The target is Replication protein A3 from Brachionus: MSESSAYIRVTGKMLDNYRGQNVCLIGKLNKLAGDQMSFEMTTPDEQQILVKLRAPTREMLSDIVEVYGSVDEKGNIVCMNYTTFEPSMYQNLDMDLYNETIRMAHQLPKHYIKA

The starting antibody Fv, with its heavy (H:) and light (L:) chains each numbered sequentially: VH: QVQLQQSGPGLVKPSGTLSLTCAVSGASRIYLLHLSWVRQSPGRGLEWIGGIELEDKKYYSPSLKSRVTMSVDQPKNQFSLHLTSVTAADTAVYYCARQITRRVYWGQGTLVTVSS VL: DIQLTQSPSSLSVSVGDRVTITCRASQANRKYLAWYQQKPGKAPKLLLYAASKRASGVPSRFSGSGSGTDFTLTISSLQPEDFATYYCQHNGRFWFFGGGTKVEIK

Co-folded model of the target and the binder:
């Protein structure tokens, strides 16, 4: 029996509270490391986050990235999967509303979220 | 905005050690990706000295590798260069730089002269 | 080790001219190919990255192209502020710079 990993959508500032947990977050790609085993991105709440890959990637210039992974002891993301999007697909994203929506969802009692 | 401010002596004796520091402001963490030192002299153009990625990955120009070290001081957001056994050929303007894909941030440059 | 050979080493040109500068790499990945502009006394300024993408604030008269190991920077109509030295760069784990091309007034 296989089981889907549950990922909690978070902002960059929340990562320290989610060490060891599976998270999902978006950001704008800043730079791919020279060995292509990690990249840096900037989140909508303006945090620079390091994302570590299990295998080298061949691309990712100026793209919007959605990352699914676990938070390590240093607050970096160990990536399980990611998806890249052209910047035009996110031109209408209101970053302040996005961040506030995520923050509000985390303030609700757990049974409200599951209902 | 990210800003790079250089410091260090502009005069170094032959056989001595050139030491420069680059203070980074406007970034949440200095040691994520791609901090480099570059120098420029009239006879050599732009020459990459080395760079640091992440906390611990250091890359040095093959021609300078035996004489170069670099370090990061995370609490102070500082990135440093040490070049040993200097000669007149090391006289140059030295720049620190932070590169992301679509932008490079440069320090103001420091002329270092190797002279008796 | 990547060698970058720029040509020409200098150009004498007039305002309004179309300028083409070439950079030949011994080996290259175009995603790491960049172009810089430098004026005397100033740090280099990024013009293009990934061979053809313009950096922030770079006018549309600057364009880049290239495939394999041959890359070009084109200025479609030279402006007075474009007199400068231009460098190509390959910026993987190691950085390599071309020798530069000085663009000066005729």
């Amino acid at each position: 029996m296989s089981e889907s990993s549950a990922y909690i959508r978070v902002t960059g500032k929340m990562l320290d509270n989610y060490r060891g947990q599976n998270v999902c977050l978006i950001g704008k790609l800043n730079k791919l490391a020279g060995d292509q085993m990690s990249f840096e991105m900037t989140t909508p709440d303006e945090q620079q986050i390091l994302v570590k890959l299990r295998a080298p990637t061949r691309e990712m210039l100026s793209d919007i990235v959605e990352v699914y992974g676990s938070v390590d002891e240093k607050g970096n993301i160990v990536c399980m999967n990611y998806t890249t999007f052209e910047p035009s697909m996110y031109q209408n994203l209101d970053m302040d509303l996005y961040n506030e929506t995520i923050r509000m969802a985390h303030q609700l009692p757990k049974h409200y979220i599951k209902a | 905005q990210v800003q790079l401010q250089q410091s260090g002596p502009g005069l170094v004796k032959p056989s001595g050690t050139l030491s420069l520091t680059c203070a980074v402001s406007g970034a949440s963490r200095i040691y994520l990706l791609h901090l480099s030192w570059v120098r420029q002299s009239p006879g050599r153009g732009l020459e990459w000295i080395g760079g640091i990625e992440l906390e611990d990955k250091k890359y040095y120009s093959p021609s300078l590798k035996s004489r170069v070290t670099m370090s990061v001081d995370q609490p102070k957001n500082q990135f440093s260069l040490h070049l040993t056994s200097v000669t007149a050929a090391d006289t140059a303007v030295y720049y620190c730089a932070r590169q992301i894909t679509r932008r490079v941030y440069w320090g103001q440059g420091t002329l270092v002269t190797v002279s008796s | 080790d990547i060698q970058l050979t720029q040509s020409p080493s200098s150009l004498s040109v007039s305002v309004g001219d179309r300028v083409t500068i070439t950079c030949r790499a011994s080996q290259a990945n175009r995603k790491y190919l960049a172009w810089y502009q430098q004026k005397p006394g100033k740090a280099p300024k990024l013009l293009l990255y990934a061979a053809s993408k313009r950096a922030s604030g770079v006018p549309s008269r600057f364009s880049g192209s290239g495939s394999g190991t041959d890359f070009t920077l084109t200025i479609s109509s030279l402006q007075p502020e474009d007199f400068a030295t231009y460098y190509c760069q390959h910026n993987g784990r190691f950085w390599f710079f071309g020798g530069g091309t000085k663009v000066e007034i005729k």

Every structure and every effect of a mutation described here is a computed prediction, not a measurement.

## Candidate 1

Would H:L32P with L:K53T be a gain or a loss for binding to the target? A predicted loss. The starting design has no reliable placement on the target, and neither does this candidate, so contacts cannot explain the result. Proline might constrain CDR-H1, but the CDR-L2 mutation could matter too.

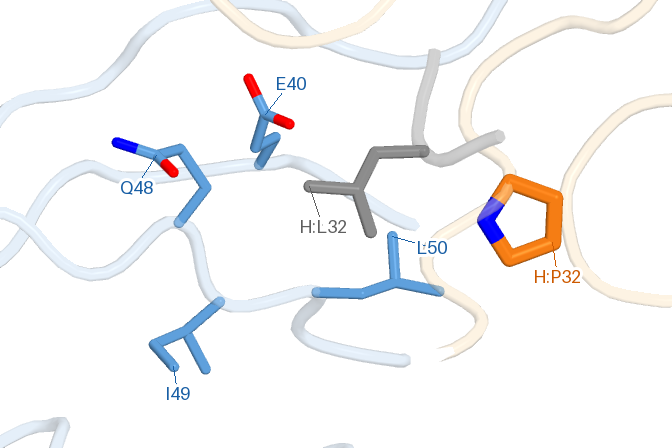
H:L32P is shown with the old side chain gray, the new one orange, and target residues E40, Q48, I49 and L50 blue. The close-ups each come from a single predicted structure, whose polar contacts are dashed; the text goes by what most predictions agree on, which may be fewer bonds.

## Candidate 2

Can H:A27M with H:K57L be regarded as beneficial for engaging the target? No, the pair is predicted to be detrimental. It adds hydrophobic side chains to CDR-H1 and CDR-H2 and removes a positive charge, yet the complex remains too uncertain to interpret.

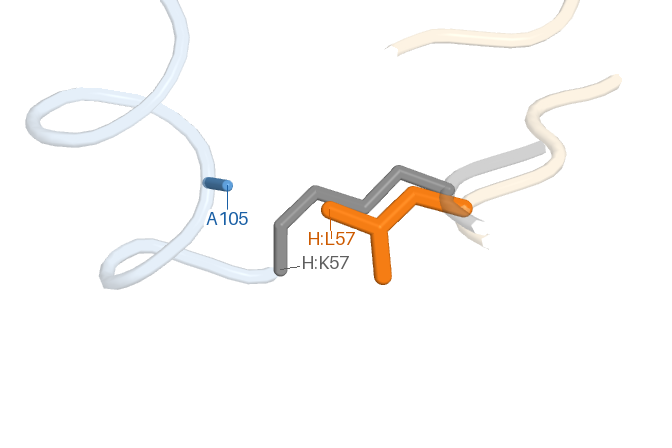
H:K57L is shown with target A105, the old binder overlaid on the new pose.

## Candidate 3

Is the interaction likely to be reinforced by H:T101R and H:R102Y? No, it is expected to be undermined. These mutations shift an arginine along CDR-H3 and add an aromatic ring, without producing a dependable binding mode. The starting design remains the parent sequence.

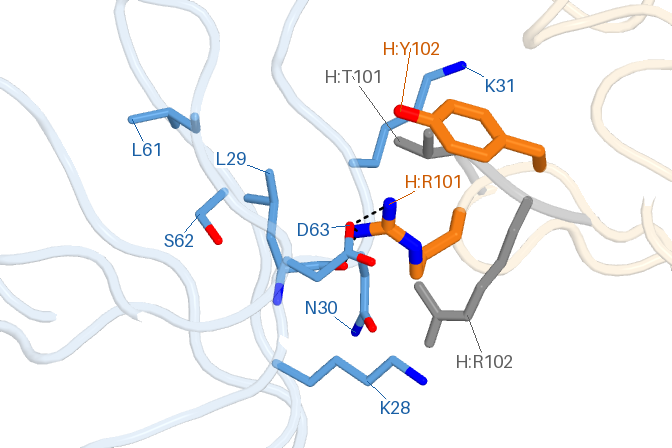
H:T101R and H:R102Y are shown with target residues K28 to K31 and L61 to D63.

## Candidate 4

Would a variant with L:K53R and L:G92L bind more weakly than the parent sequence, or more strongly? More strongly, the prediction says.

A defined complex now emerges. In CDR-L3, L:L92 rests against the target's G34, while L:R53 in CDR-L2 grazes the target's D63. Glycine leaves its backbone accessible, so a leucine may usefully cover that spot on the target, though neither mutation is tested alone. Both are carried forward.

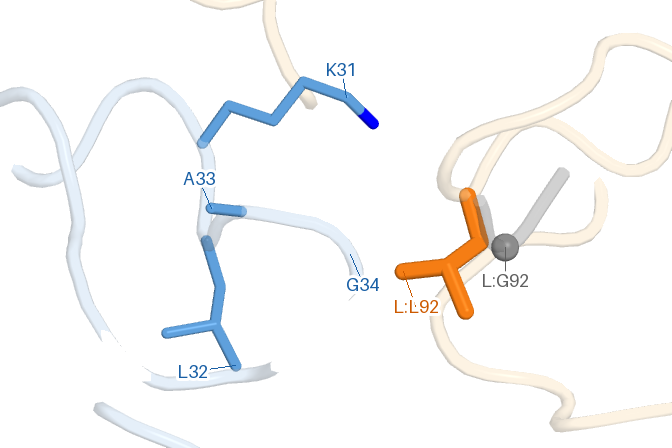
L:G92L is shown with target residues K31, L32, A33 and G34.

## Candidate 5

Do H:L54D and H:I100G raise predicted binding? They don't; they lower it. In the parent sequence, H:L54 in CDR-H2 lies against the target's A33 and L50, and H:I100 in CDR-H3 against its N30. The candidate has no trustworthy placement. A charge facing a nonpolar patch and the removal of a packing side chain are both plausible causes.

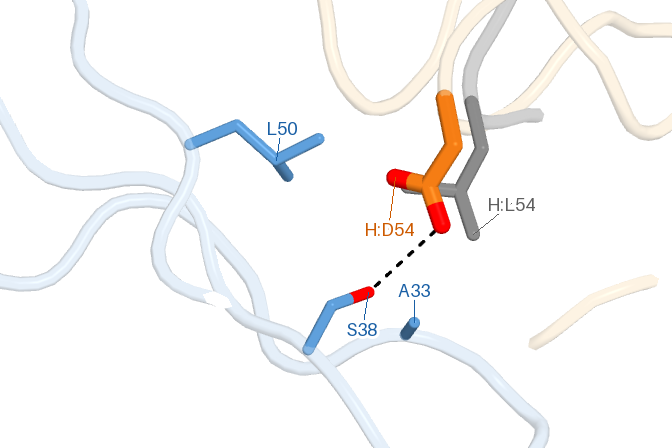
H:L54D is shown with target residues A33, S38 and L50.

## Candidate 6

Would H:R102V with L:R53P be a gain or a loss? A large loss in predicted binding.

H:R102 packs against the target's K28, despite their like charges, and hydrogen-bonds to its N30 and L29 backbone. Valine removes the repulsion but cannot make those side-chain bonds. Proline, meanwhile, replaces an arginine that brushes target D63, and may distort CDR-L2. The complex becomes uncertain, and either mutation could be responsible.

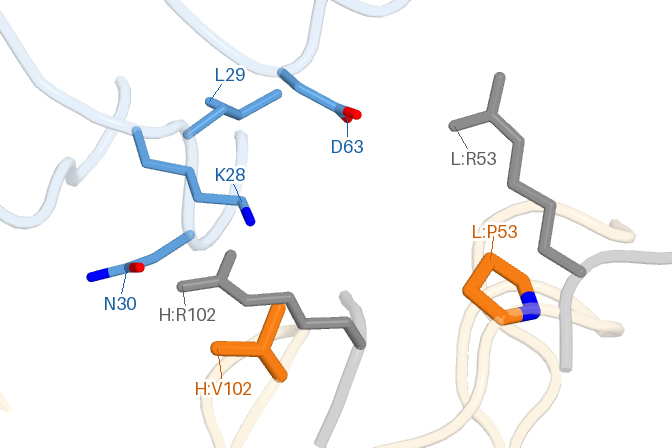
H:R102V and L:R53P are shown with target residues K28, L29, N30 and D63.

## Candidate 7

Can L:R53N with L:L92M be considered beneficial? No, the pair is inconsequential for modelled binding. L:N53 gives up a marginal contact with target D63, and L:M92 only skims the target's K31 and G34, where leucine sat against G34. Both positions seem to tolerate some variation, unless the effects cancel. The parent sequence is kept.

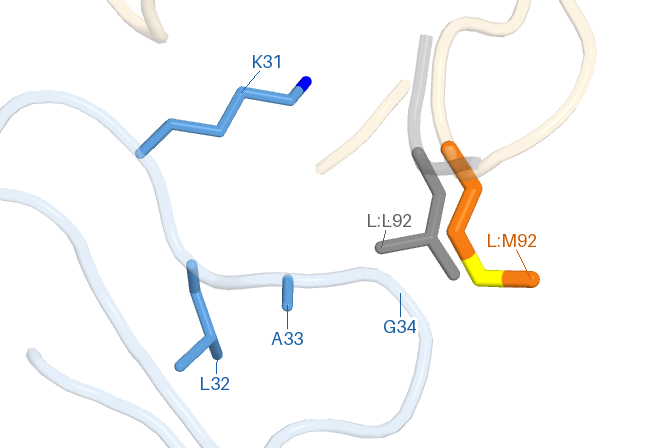
L:L92M is shown with target residues K31 to G34.

## Candidate 8

Is H:R29L likely to reinforce the interaction? No, it is predicted to undermine it severely. This CDR-H1 arginine hydrogen-bonds to the target's N76 and K74 backbone. Leucine's side chain has no hydrogen-bond donors, and the antibody no longer finds a settled position. Because the mutation comes alone, it suggests that these bonds help anchor the loop.

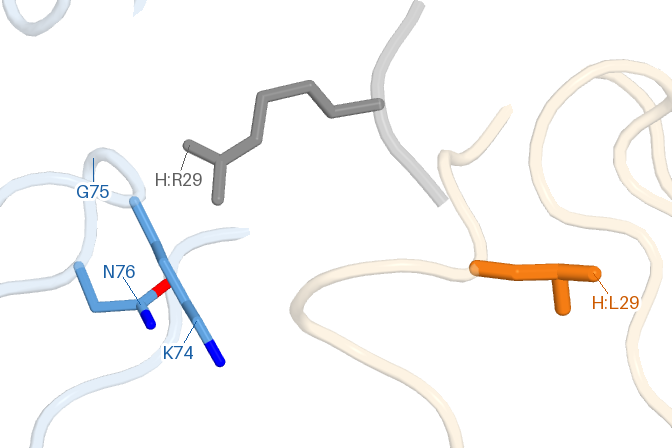
H:R29L is shown with target residues K74, G75 and N76, the variant overlaid on the earlier design's pose.

## Candidate 9

Would H:A27T with H:T101E make binding weaker or stronger? Much weaker, by prediction.

H:A27 only brushes target Q48, whereas H:T101 hydrogen-bonds to the backbone of target N30, including a backbone-to-backbone pairing. Such a close approach may leave little room for a long, charged glutamate. That makes H:T101E the likelier cause, but the mutations come together and leave no reliable complex to inspect.

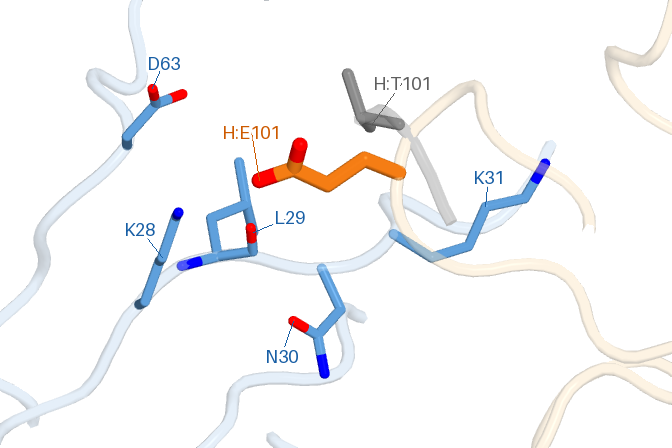
H:T101E is shown with target residues K28 to K31 and D63.

## Candidate 10

Can you say whether H:R29Q with H:L33P raises binding? It doesn't; predicted binding falls sharply, and the placement becomes doubtful. Glutamine can hydrogen-bond, but it is shorter than arginine and uncharged, so it may not sustain the links to target K74 and N76. H:L33 has only a glancing contact with target E40, though proline there could reshape CDR-H1.

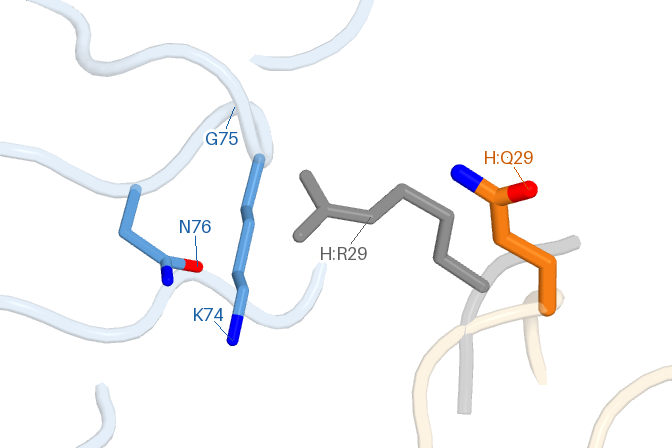
H:R29Q is shown with target residues K74, G75 and N76, the variant overlaid on the earlier design's pose.

## Candidate 11

Would L:R93M be a gain or a loss for binding? A computed loss. The CDR-L3 arginine lies against target G34, and with methionine the complex is no longer well defined. Methionine could pack too, so that contact does not explain the result. Perhaps this site, beside the target loop carrying D35, prefers a polar residue.

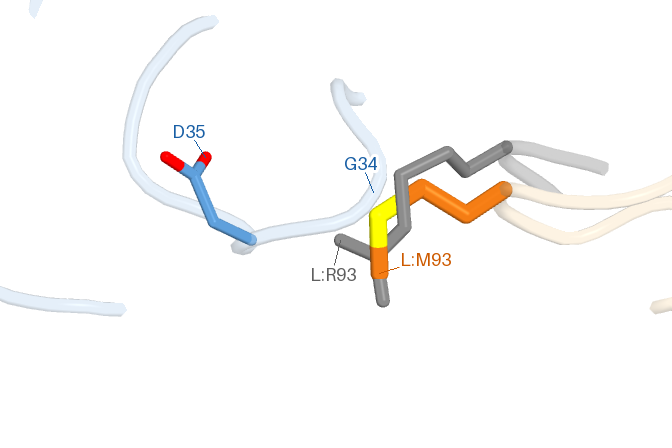
L:R93M is shown with target residues G34 and D35.

## Candidate 12

Can H:Y31I be regarded as beneficial for engagement? No, it is modelled as detrimental. The tyrosine has no persistent target contact in the parent sequence, yet replacing it unsettles the complex. Contacts offer no explanation, though a branched isoleucine might support the shape of CDR-H1 less well than the aromatic ring.

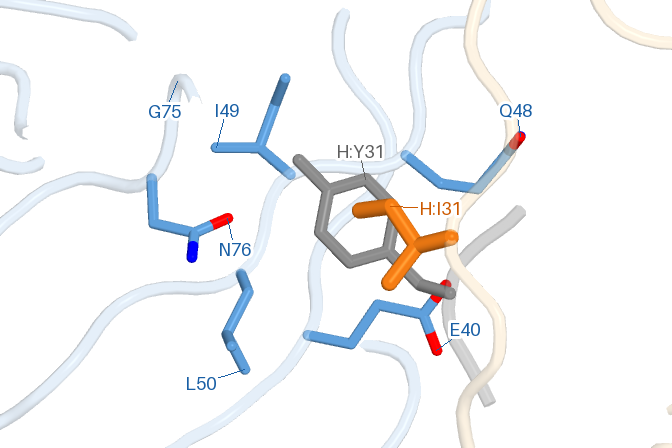
H:Y31I is shown with target residues E40, Q48 to L50, G75 and N76.

## Candidate 13

Are H:L32I and L:R93S likely to reinforce the interaction? Yes, it is predicted to be reinforced.

H:L32 has no lasting contact, but H:I32 packs along the target strand at Q48, I49 and L50. Isoleucine branches closer to the backbone than leucine, which may fit this surface better. L:S93 stays polar but only grazes target G34, where arginine packed. The new strand contact is an attractive explanation, although it is not isolated. Both mutations join the parent sequence.

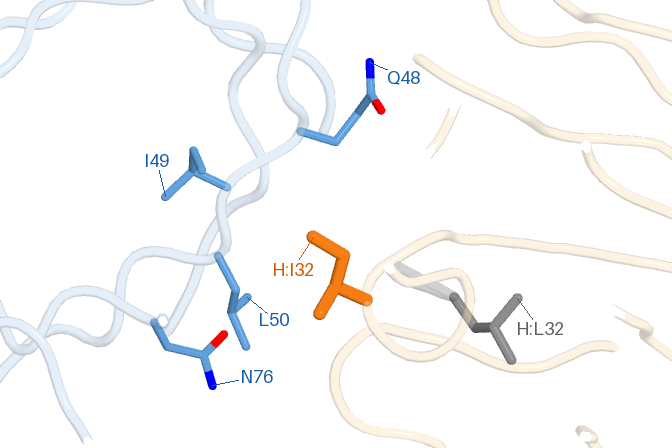
H:L32I is shown with target residues Q48, I49, L50 and N76.

## Candidate 14

Would the H:I100N variant bind more weakly or more strongly? It is expected to bind far more weakly. Isoleucine rests against target N30, and asparagine leaves the antibody without a credible placement. A polar target residue need not call for a polar partner: what seems to count here is nonpolar bulk, for packing or for supporting CDR-H3.

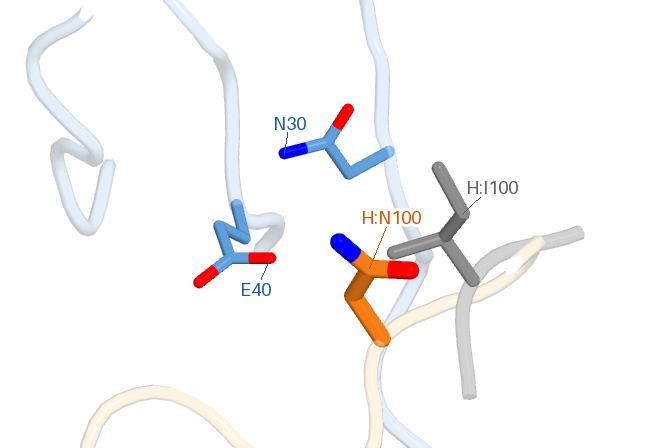
H:I100N is shown with target residues N30 and E40.

## Candidate 15

Do H:L54P and H:I100L raise predicted binding? They do.

H:P54 keeps the contact with target L50 but releases A33, and H:L100 still meets target N30. Nearby, H:R102 loses its packing against target K28 and its hydrogen bond to N30. The contacts therefore do not account for the gain. Both sites stay nonpolar, and proline may steady CDR-H2, or leucine may fit better. The pair is carried forward.

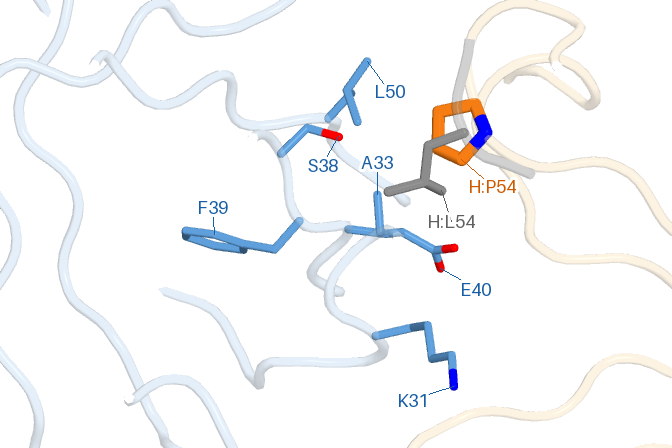
H:L54P is shown with target residues K31, A33, S38 to E40 and L50.

## Candidate 16

Would H:I32T with H:L100N be a gain or a loss? A large predicted loss.

H:T32 still touches target L50 but loses Q48 and I49, while H:N100 remains against target N30. H:R102 regains its contacts with the target's K28 and N30, but H:E55 loses a salt bridge to target K74. Both mutations make a hydrophobic site more polar. Asparagine at H:100 is harmful alone in candidate 14, so it probably contributes here.

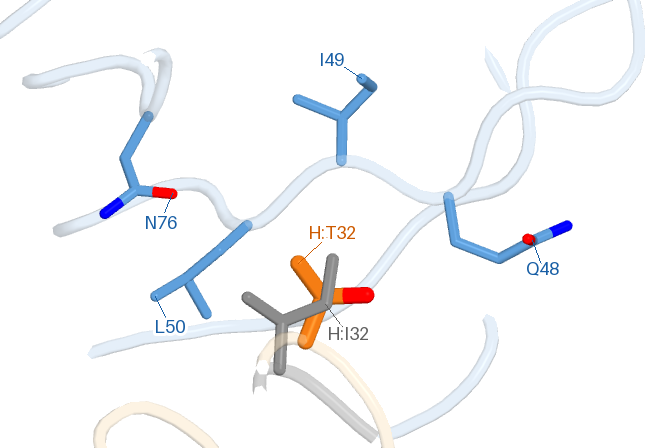
H:I32T is shown with target residues Q48, I49, L50 and N76.

## Candidate 17

Can L:W95Y be regarded as beneficial for engaging the target? Yes, it is predicted to be beneficial.

The CDR-L3 tryptophan makes no consistent contact, whereas tyrosine both packs against and hydrogen-bonds to target K31. Tyrosine plausibly suits lysine because it offers a ring for the hydrocarbon stem and a hydroxyl for polar bonding. L:L92 also gains contact with target Q36. The mutation enters the parent sequence.

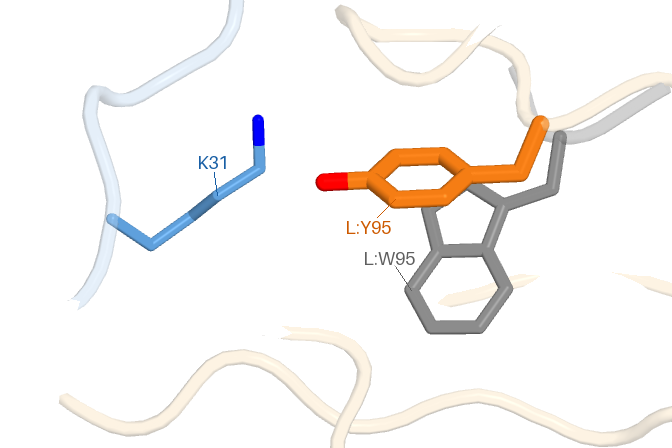
L:W95Y is shown with target K31.

## Candidate 18

Is the interaction likely to be reinforced by H:G26S and H:H34Q? No, the prediction is that it is undermined.

H:S26 loses glycine's faint contact with target Q48, and H:Q34 loses histidine's packing against target K31 and A33. H:L33 takes over that packing and gains a backbone hydrogen bond to target E40. However, H:R29 loses its bond to target N76, H:Y31 its bond to the target's K74 backbone, and H:I32 its contact with target I49. CDR-H1 appears to shift as a whole, and neither mutation is kept.

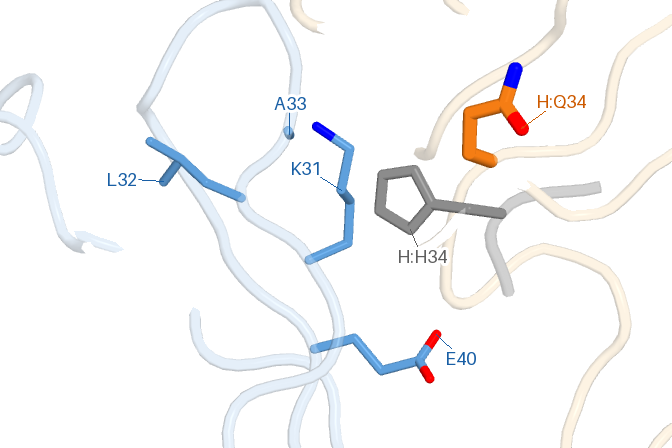
H:H34Q is shown with target residues K31, L32, A33 and E40.

## The resulting design

Candidate 17 is the best overall, with a confidently modelled interface and far better predicted binding than the start. It carries H:L32I, H:L54P, H:I100L, L:K53R, L:G92L, L:R93S and L:W95Y.

Its sequence is: VH: QVQLQQSGPGLVKPSGTLSLTCAVSGASRIYILHLSWVRQSPGRGLEWIGGIEPEDKKYYSPSLKSRVTMSVDQPKNQFSLHLTSVTAADTAVYYCARQLTRRVYWGQGTLVTVSS VL: DIQLTQSPSSLSVSVGDRVTITCRASQANRKYLAWYQQKPGKAPKLLLYAASRRASGVPSRFSGSGSGTDFTLTISSLQPEDFATYYCQHNLSFYFFGGGTKVEIK

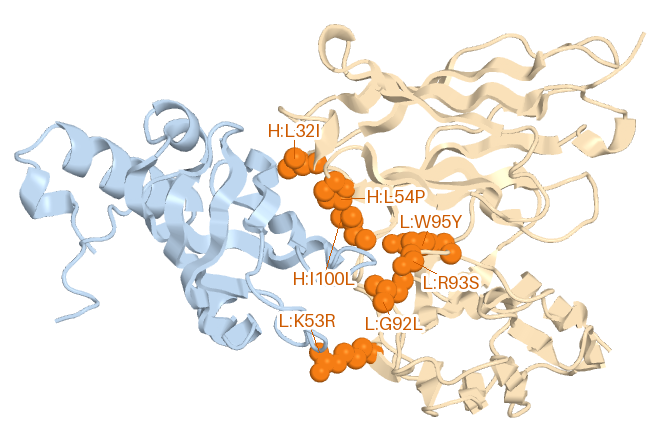
The whole final complex is shown with the target pale blue, the binder pale orange, and side chains that differ from the start as orange spheres.

## What does this target want from a binder?

The predictions favor nonpolar packing surrounded by specific polar contacts. The target strand from Q48 to L50 takes compact hydrophobic side chains, supplied by H:I32, H:L33 and H:P54. Target N30 is best met by an aliphatic residue at H:100, beside the small, backbone-pairing H:T101. Target K31 suits rings with polar groups, as in H:H34 and L:Y95, while L:L92 covers target G34 and Q36, and the polar L:S93 bonds to the G34 backbone.

Around these, the modelled interface favors hydrogen-bond donors: H:R29 reaches the target's N76 and its Q48 and K74 backbones, and H:Y31 also bonds to the K74 backbone. Charges are complementary, with H:E55 pairing with target K52 and K74, H:K57 with target D35, H:R98 with target E40, and H:R102 with target D63, although none of these salt bridges is tested alone.

Single mutations argue against leucine at H:29, isoleucine at H:31, asparagine at H:100 and methionine at L:93. With less certainty, paired mutations argue against proline at H:32 or H:33, acidic residues at H:54 or H:101, and giving up H:H34 or H:R102. At established packing sites, the predictions favor keeping the side chain's character while varying its shape.